# Nanobody changes at a helix and strand of a deaminase

The site on this CMP/dCMP-type deaminase domain-containing protein posed a mixed chemical problem. A helix and a neighbouring strand presented hydrophobic side chains among acidic ones, so a binder had to cover the greasy patches without stranding charges away from water or a polar partner.

Target sequence: MVGMHDDELTALAVSRALDNVADGGKPFACLIVRDGEVVVEAVNHVAQTGDPTAHAEIRAIRAAAEQGITDLTGYDVFVTAYPCPMCLGALYYAQPDRVVFAATREQEGEHYEDGNRLMTLATFYDEYAKPVEDRALPTEQGRVDDPTAPFREWTARHPS

Starting nanobody (VHH) sequence: QVQLQESGGGLVQAGGSLRLSCAASGRSYSLRFMGWYRQAPGKEREFVATILHEVILVYADSVKGRFTISRDNAKNTVYLQMNSLKPEDTAVYYCAAIVLDSRGGVVRLGNSVNYWGQGTQVTVSS

Here is the predicted structure of the unmutated complex.
């Protein structure tokens, strides 16, 4: 069986995103691929479910995990647009061999606005670069007597 | 099942034109992704052109500007118009269709290119 060319896989991700728009969803898709063969495909379900984390990449990684594929070494990931910070972080955890995207953030931004109040498409990577005290999302350390206990317990149960 | 049948191959002089056809029959939900591949003697099968949704066209660099892929949905038929043919275009041309049989976002392993035609010979003489 002959695997698909990268440009075909990129076009397929765009095609799946168009299908999702026709179904009332946001314009994003993700393919997890091995040897040119699609193993997982997912589309964004934020609009359908109201789950703000139901991005195509997140859903694809989770669907792969449900099949016992929890490490994407040996896999390529094809996405409709350059990943947002959440999805890029998830891809780093999943460890694919590479990520291939169709639209740049600039190309996407010419036609699409996602409506997020604290983190817009134009600024979401800039927000992560700020010191904690300068971010739009207030973040502070809470107080507890022994905040390191969980990490010590984990290490005690999983010696290296 | 999808059955694919190519036609339109033959012998043509360099600089000439041919039009290949690929008629799909059977269950046709896979028609969102159809394309052409080719295999020259002693070489691996290679990508030529693919059409999705009649509006997303992908071409190999070696054929851009000379080949045009198109689709007639009423006939479930995909065409490859080949112009300015060169001897290096000589190959068996295969029609392909991809069906993604997914459940919960998982595609069944090994099924990303599911159906092939039997091929049609194109020979370009110098």
């Amino acid at each position: 069986m002959v695997g698909m060319h990268d440009d075909e896989l990129t076009a397929l991700a765009v095609s799946r995103a168009l299908d999702n728009v026709a179904d009332g969803g946001k314009p994003f898709a993700c393919l997890i691929v091995r040897d040119g063969e699609v193993v997982v495909e997912a589309v964004n379900h934020v609009a359908q479910t109201g789950d703000p984390t139901a991005h195509a990449e997140i859903r694809a990684i989770r669907a792969a995990a449900e099949q016992g594929i929890t490490d994407l070494t040996g896999y390529d990931v094809f996405v409709t647009a350059y990943p947002c910070p959440m999805c890029l972080g998830a891809l780093y955890y999943a460890q694919p061999d590479r990520v291939v995207f169709a639209a740049t953030r600039e190309q996407e931004g010419e036609h699409y606005e996602d409506g997020n109040r604290l983190m817009t498409l134009a600024t979401f990577y800039d927000e992560y670069a700020k010191p904690v005290e300068d971010r739009a999302l207030p973040t502070e350390q809470g107080r507890v007597d022994d905040p390191t206990a969980p990490f010590r317990e984990w290490t005690a149960r999983h010696p290296s | 099942q999808v059955q694919l049948q190519e036609s339109g191959g033959g012998l043509v002089q360099a600089g000439g034109s041919l039009r290949l056809s690929c008629a799909a029959s059977g269950r046709s939900y896979s028609l969102r992704f159809m394309g052409w591949y080719r295999q020259a003697p002693g070489k691996e099968r290679e990508f030529v052109a693919t059409i999705l949704h009649e509006v997303i066209l992908v071409y190999a660099d070696s054929v851009k500007g000379r080949f045009t892929i198109s689709r007639d949905n009423a006939k479930n038929t995909v065409y490859l118009q080949m112009n300015s043919l060169k001897p290096e275009d000589t190959a068996v041309y295969y029609c392909a269709a991809i069906v993604l049989d997914s459940r919960g976002g998982v595609v069944r392993l090994g099924n990303s290119v599911n159906y092939w035609g039997q091929g049609t010979q194109v020979t370009v003489s110098s």

All structures and binding effects here came from computation rather than measurement. Numbering is sequential along each chain, not by an antibody scheme. Every change was made in the binder, on the current lead, which was initially the starting design.

## Variant 1: R32Y and I56Y

With R32Y and I56Y, the design ranked far worse. Binder Arg32 in CDR1 had formed a salt bridge with target Asp19, while Ile56 in CDR2 had rested on the target helix at Ala11 and Ser15. Losing the charge pair may have contributed, but the new pose was too uncertain to tell.

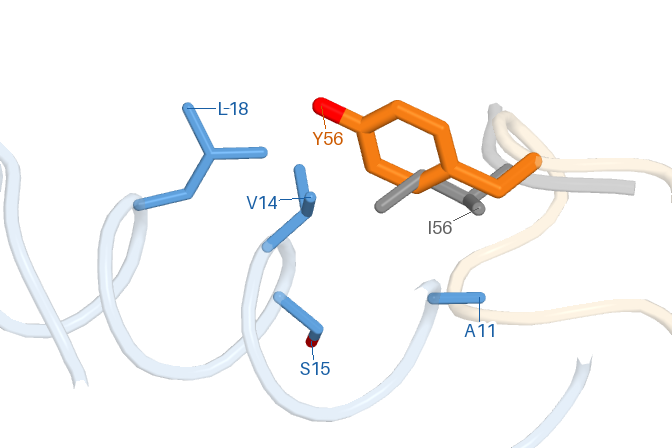
I56Y is shown with the old side chain gray, the new one orange, and target Ala11, Val14, Ser15 and Leu18 blue. Each close-up shows one of several predicted models, with close polar atoms joined by dashes; the description keeps to bonds found in a majority of the models.

## Variant 2: I56P and L109V

I56P with L109V underperformed badly in silico. Binder Leu109 in CDR3 had only grazed target Val39. No reliable pose emerged, although proline, which restricts the backbone, could have distorted CDR2 beside the helix.

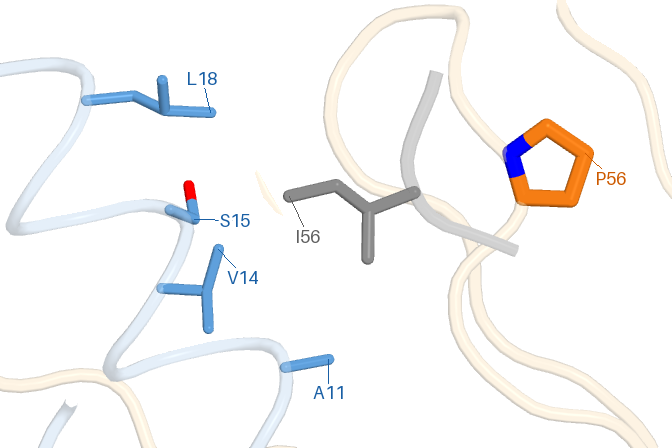
I56P is overlaid on the earlier pose near target Ala11, Val14, Ser15 and Leu18.

## Variant 3: F33Y and N111D

The variant carrying F33Y and N111D was predicted to bind worse. Binder Phe33 in CDR1 had covered target Met4, Glu8 and Leu12; tyrosine added a hydrogen bond to Glu8 but left Leu12. In CDR3, Asp111 lost asparagine's faint contacts with target Met1 and Glu37, possibly through charge repulsion.

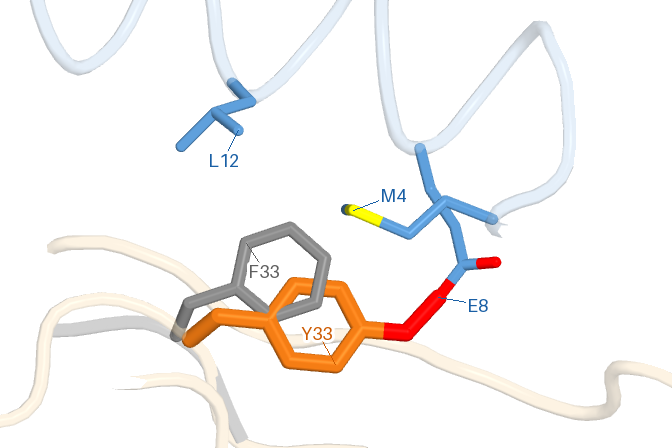
F33Y appears beside target Met4, Glu8 and Leu12.

## Variant 4: F33Y and G110R

Pairing F33Y with G110R made the modelled interface deteriorate. Binder Tyr33 kept target Leu12 and hydrogen-bonded to Arg16 and Asp19, but gave up Met4 and Glu8. In CDR3, Arg110 found no steady partner where glycine had brushed target Glu37, and framework Tyr37 stopped packing against target Glu8.

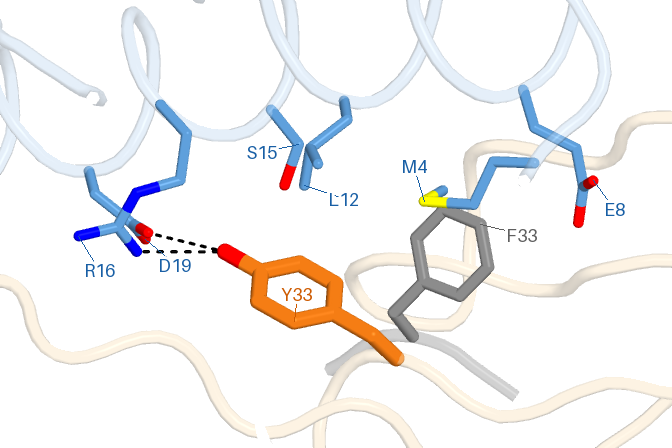
F33Y is drawn among target Met4, Glu8, Leu12, Ser15, Arg16 and Asp19.

## Variant 5: R108P and S112D

The CDR3 changes R108P and S112D ranked far worse. Binder Arg108 had lacked a stable contact, whereas Ser112 had hydrogen-bonded to the backbone of target Gly36. Without a dependable pose, loop strain and repulsion from the acidic surface remained conjectures.

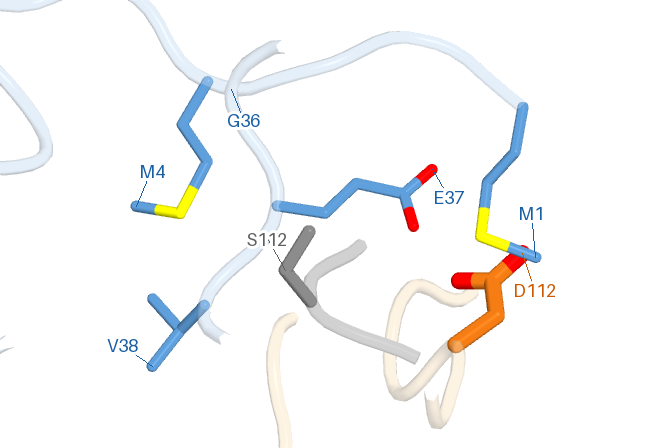
S112D is overlaid on the earlier pose near target Gly36, Glu37 and Val38.

## Variant 6: T50Y and L100I

After T50Y and L100I, predicted binding was much worse. Binder Thr50 in CDR2 had hydrogen-bonded to target Glu8, and Leu100 in CDR3 had leaned on target Leu12. Tyrosine's bulk or isoleucine's branching may have fitted poorly, but the binder could not be placed confidently.

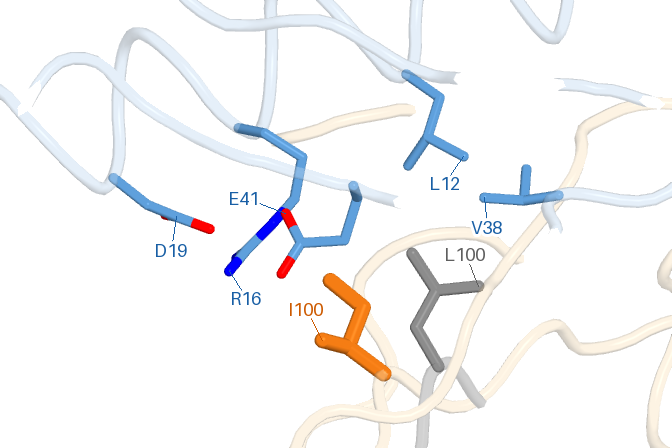
L100I is overlaid on the earlier pose near target Leu12, Arg16, Val38 and Glu41.

## Variant 7: L52F and L109G

L52F with L109G outperformed the current lead in silico. Binder Phe52 in CDR2 retained leucine's contacts with target Ala11, Leu12 and Ser15 and extended to Met4 and Glu8. Gly109 shed a marginal contact, binder Leu100 reached target Val38, and binder Tyr37 lost its packing against target Glu8. Broader helix coverage plausibly helped, though neither change was tested alone. Both were carried forward.

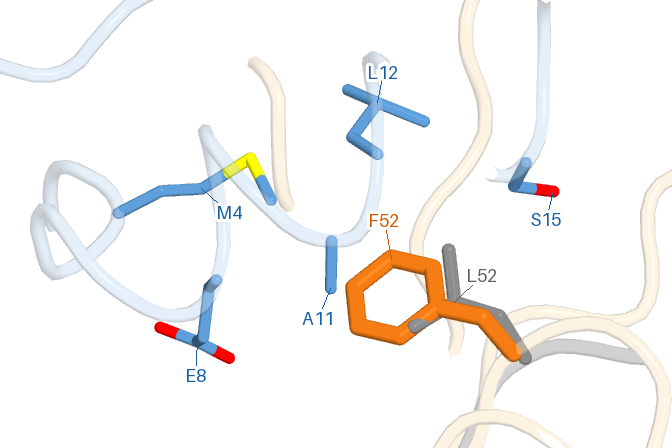
L52F is shown against target Met4, Glu8, Ala11, Leu12 and Ser15.

## Variant 8: S102Y and V106A

With S102Y and V106A, the modelled interface deteriorated sharply. In CDR3, Tyr102 lost serine's hydrogen bond to target Glu41, and Ala106 lost valine's contact with target Gln67. Both new residues merely skimmed the surface, suggesting a looser grip by this loop.

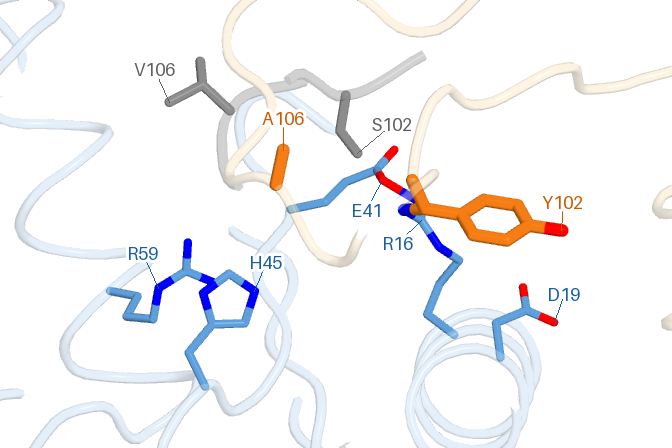
S102Y and V106A appear near target Arg16, Asp19 and Glu41, with the old binder laid onto the new pose.

## Variant 9: F33V and I56S

F33V plus I56S ranked far worse. In the current lead, Phe33 lay against target Leu12 and Ser15, and Ile56 against target Ala11, Val14 and Ser15. The smaller replacements probably buried less of the helix, though no trustworthy pose confirmed this.

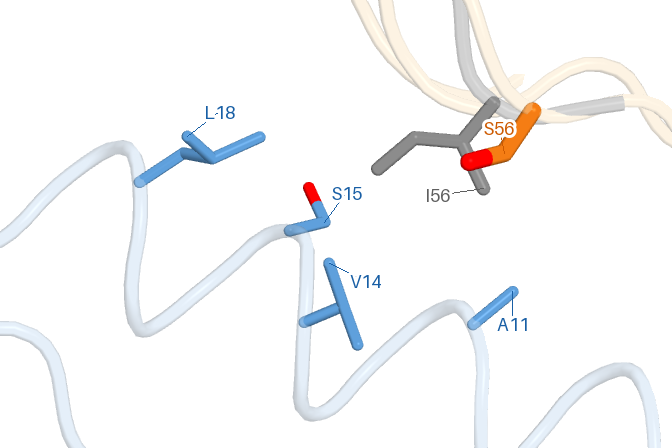
I56S is drawn with target Ala11, Val14, Ser15 and Leu18.

## Variant 10: I56V and V106I

Together, I56V and V106I underperformed in silico. Binder Val56 held target Ala11 but lost Val14 and Ser15, and binder Phe33 also left Ser15. Binder Ile106 still met target Gln67, making reduced helix packing the likelier cost.

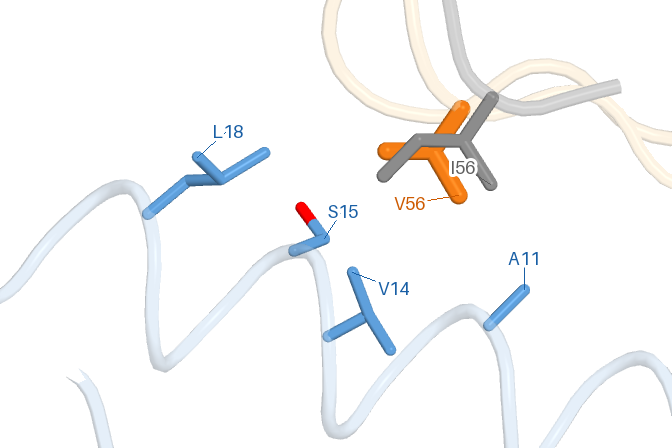
I56V appears beside target Ala11, Val14, Ser15 and Leu18.

## Variant 11: V107Y and G110I

The V107Y and G110I variant was predicted to bind far worse. Binder Val107 in CDR3 had nestled along target Val38 to Glu41, pairing backbones with Val39, while binder Gly110 had made only glancing contact. Added bulk may have disrupted this pairing, but the pose was unresolved.

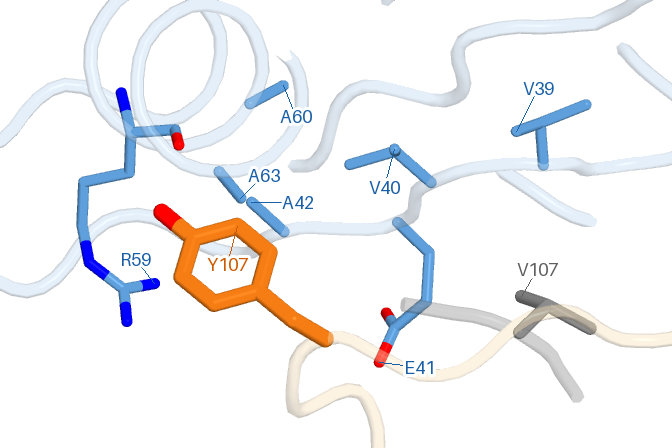
V107Y is overlaid on the earlier pose near target Val39, Val40, Glu41 and Ala63.

## Variant 12: G110R and S112W

G110R with S112W ranked worse. Binder Trp112 lay against target Leu12 and Val38, sacrificing serine's Met4 contact and hydrogen bond to the Val38 backbone. Binder Arg110 scarcely reached target Val39. Binder Leu100 lost target Leu12 and Val38, so tryptophan seemed to displace existing packing.

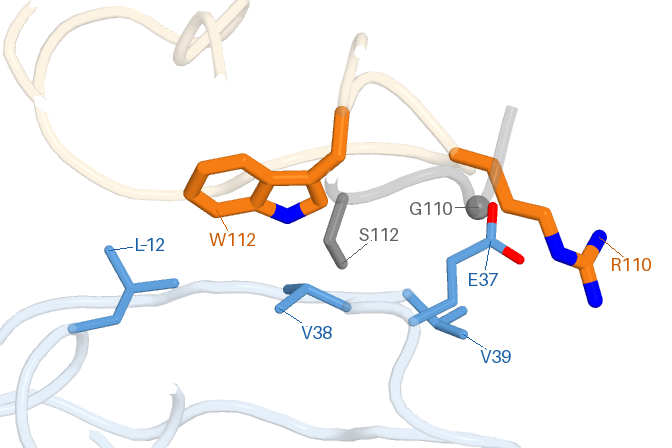
S112W and G110R appear near target Leu12, Glu37, Val38 and Val39, with the old binder laid onto the new pose.

## Variant 13: F52W and H53N

With F52W and H53N, the modelled interface improved. The pose shifted, placing binder Trp52 against target Ser15, Leu18, Asp19 and Ala22, with hydrogen bonds to Asp19 and the Ser15 backbone. Binder His53 had made those bonds before; Asn53 had no lasting contact.

Binder Arg32 gained a salt bridge to target Asp23, while binder Thr50 released target Glu8. Tryptophan's broad ring and NH donor may suit this partly greasy, partly acidic stretch, but the two changes could not be separated. Both entered the current lead.

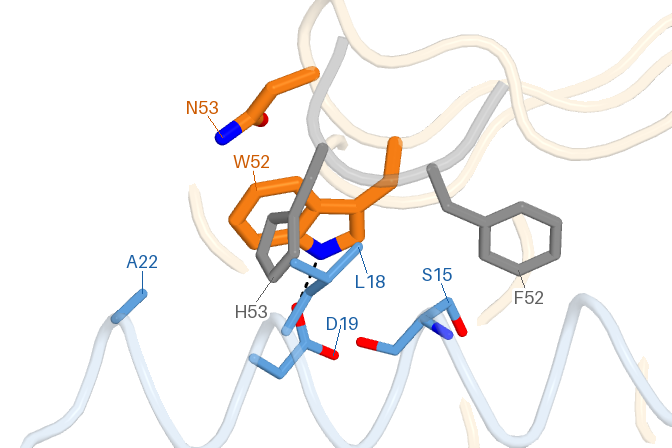
F52W and H53N appear near target Ser15, Leu18, Asp19 and Ala22, with the old binder laid onto the new pose.

## Variant 14: R32G and V58A

R32G and V58A underperformed heavily in silico. Binder Gly32 forfeited the salt bridges to target Asp19 and Asp23, and Ala58 in CDR2 hardly reached target Ala11, where valine had packed. The pose moved and binder Trp52 lost target Ala22, consistent with weakened anchoring.

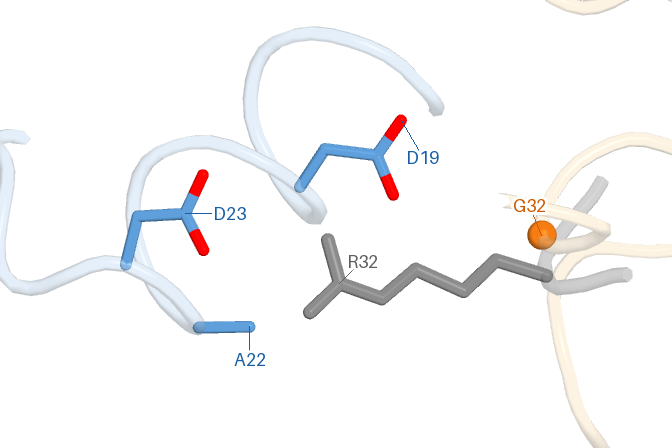
R32G is shown with target Asp19, Ala22 and Asp23.

## Variant 15: R32Y and F33Y

Combining R32Y with F33Y gave a design that ranked far worse. Binder Phe33 had covered target Ala11, Leu12 and Ser15. No credible pose followed, but the result again suggested that binder Arg32's charge mattered.

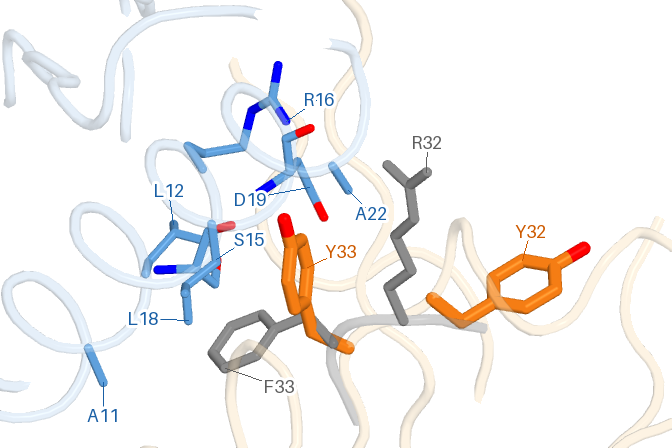
F33Y and R32Y are overlaid on the earlier pose near target Ala11, Leu12, Ser15 and Asp19.

## Variant 16: F33Y and V106I

The variant with F33Y and V106I was predicted to bind better. Binder Tyr33 kept target Ala11, Leu12 and Ser15, and binder Ile106 kept target Gln67, so their own contacts did not explain the gain. Elsewhere, binder Leu57 reached target Leu18 and binder Val58 reached target Asp7, while binder Trp52 lost its Ser15 backbone bond and Asp19 packing. Both changes were kept.

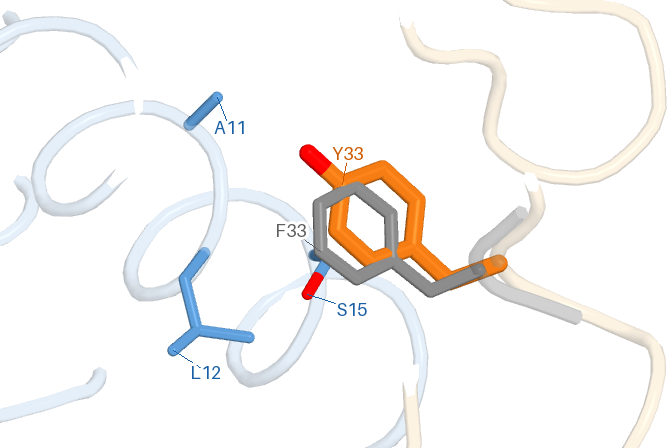
F33Y is drawn against target Ala11, Leu12 and Ser15.

## The resulting design

Variant 16 was the best overall and ranked far better than the start, with a confidently predicted interface. It carried F33Y, L52W, H53N, V106I and L109G.

Final sequence: QVQLQESGGGLVQAGGSLRLSCAASGRSYSLRYMGWYRQAPGKEREFVATIWNEVILVYADSVKGRFTISRDNAKNTVYLQMNSLKPEDTAVYYCAAIVLDSRGGIVRGGNSVNYWGQGTQVTVSS

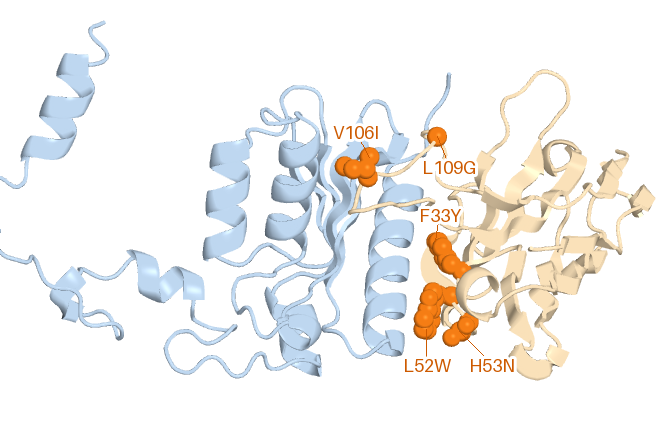
The final complex shows the target in pale blue, the binder in pale orange, and side chains differing from the start as orange spheres.

## What this target wants from a binder

Along the target helix, the predictions favored arginine at binder position 32 facing Asp19 and Asp23, an aromatic ring at 33 over Ala11, Leu12 and Ser15, and tryptophan at 52 covering Leu18 and Ala22 while hydrogen-bonding to Asp19. Tyrosine at 33 featured in an improvement only after the pose shifted, and alongside V106I. Binder Leu57 and Val58 added aliphatic packing, and framework Tyr37 and Phe47 met target Glu8.

Along the target strand, the predictions favored backbone pairing from binder Gly105 and Val107 to Glu41 and Val39, a small hydrogen-bonding side chain at 102, and leucine at 100. Valine or isoleucine at 106 reached target Gln67.

Designs fared worse when they removed Arg32, shrank the helix-facing hydrophobic residues, introduced loop prolines, or added bulk at binder positions 50, 102, 107, 110 or 112. Because changes always came in pairs, each single-position preference remains an inference.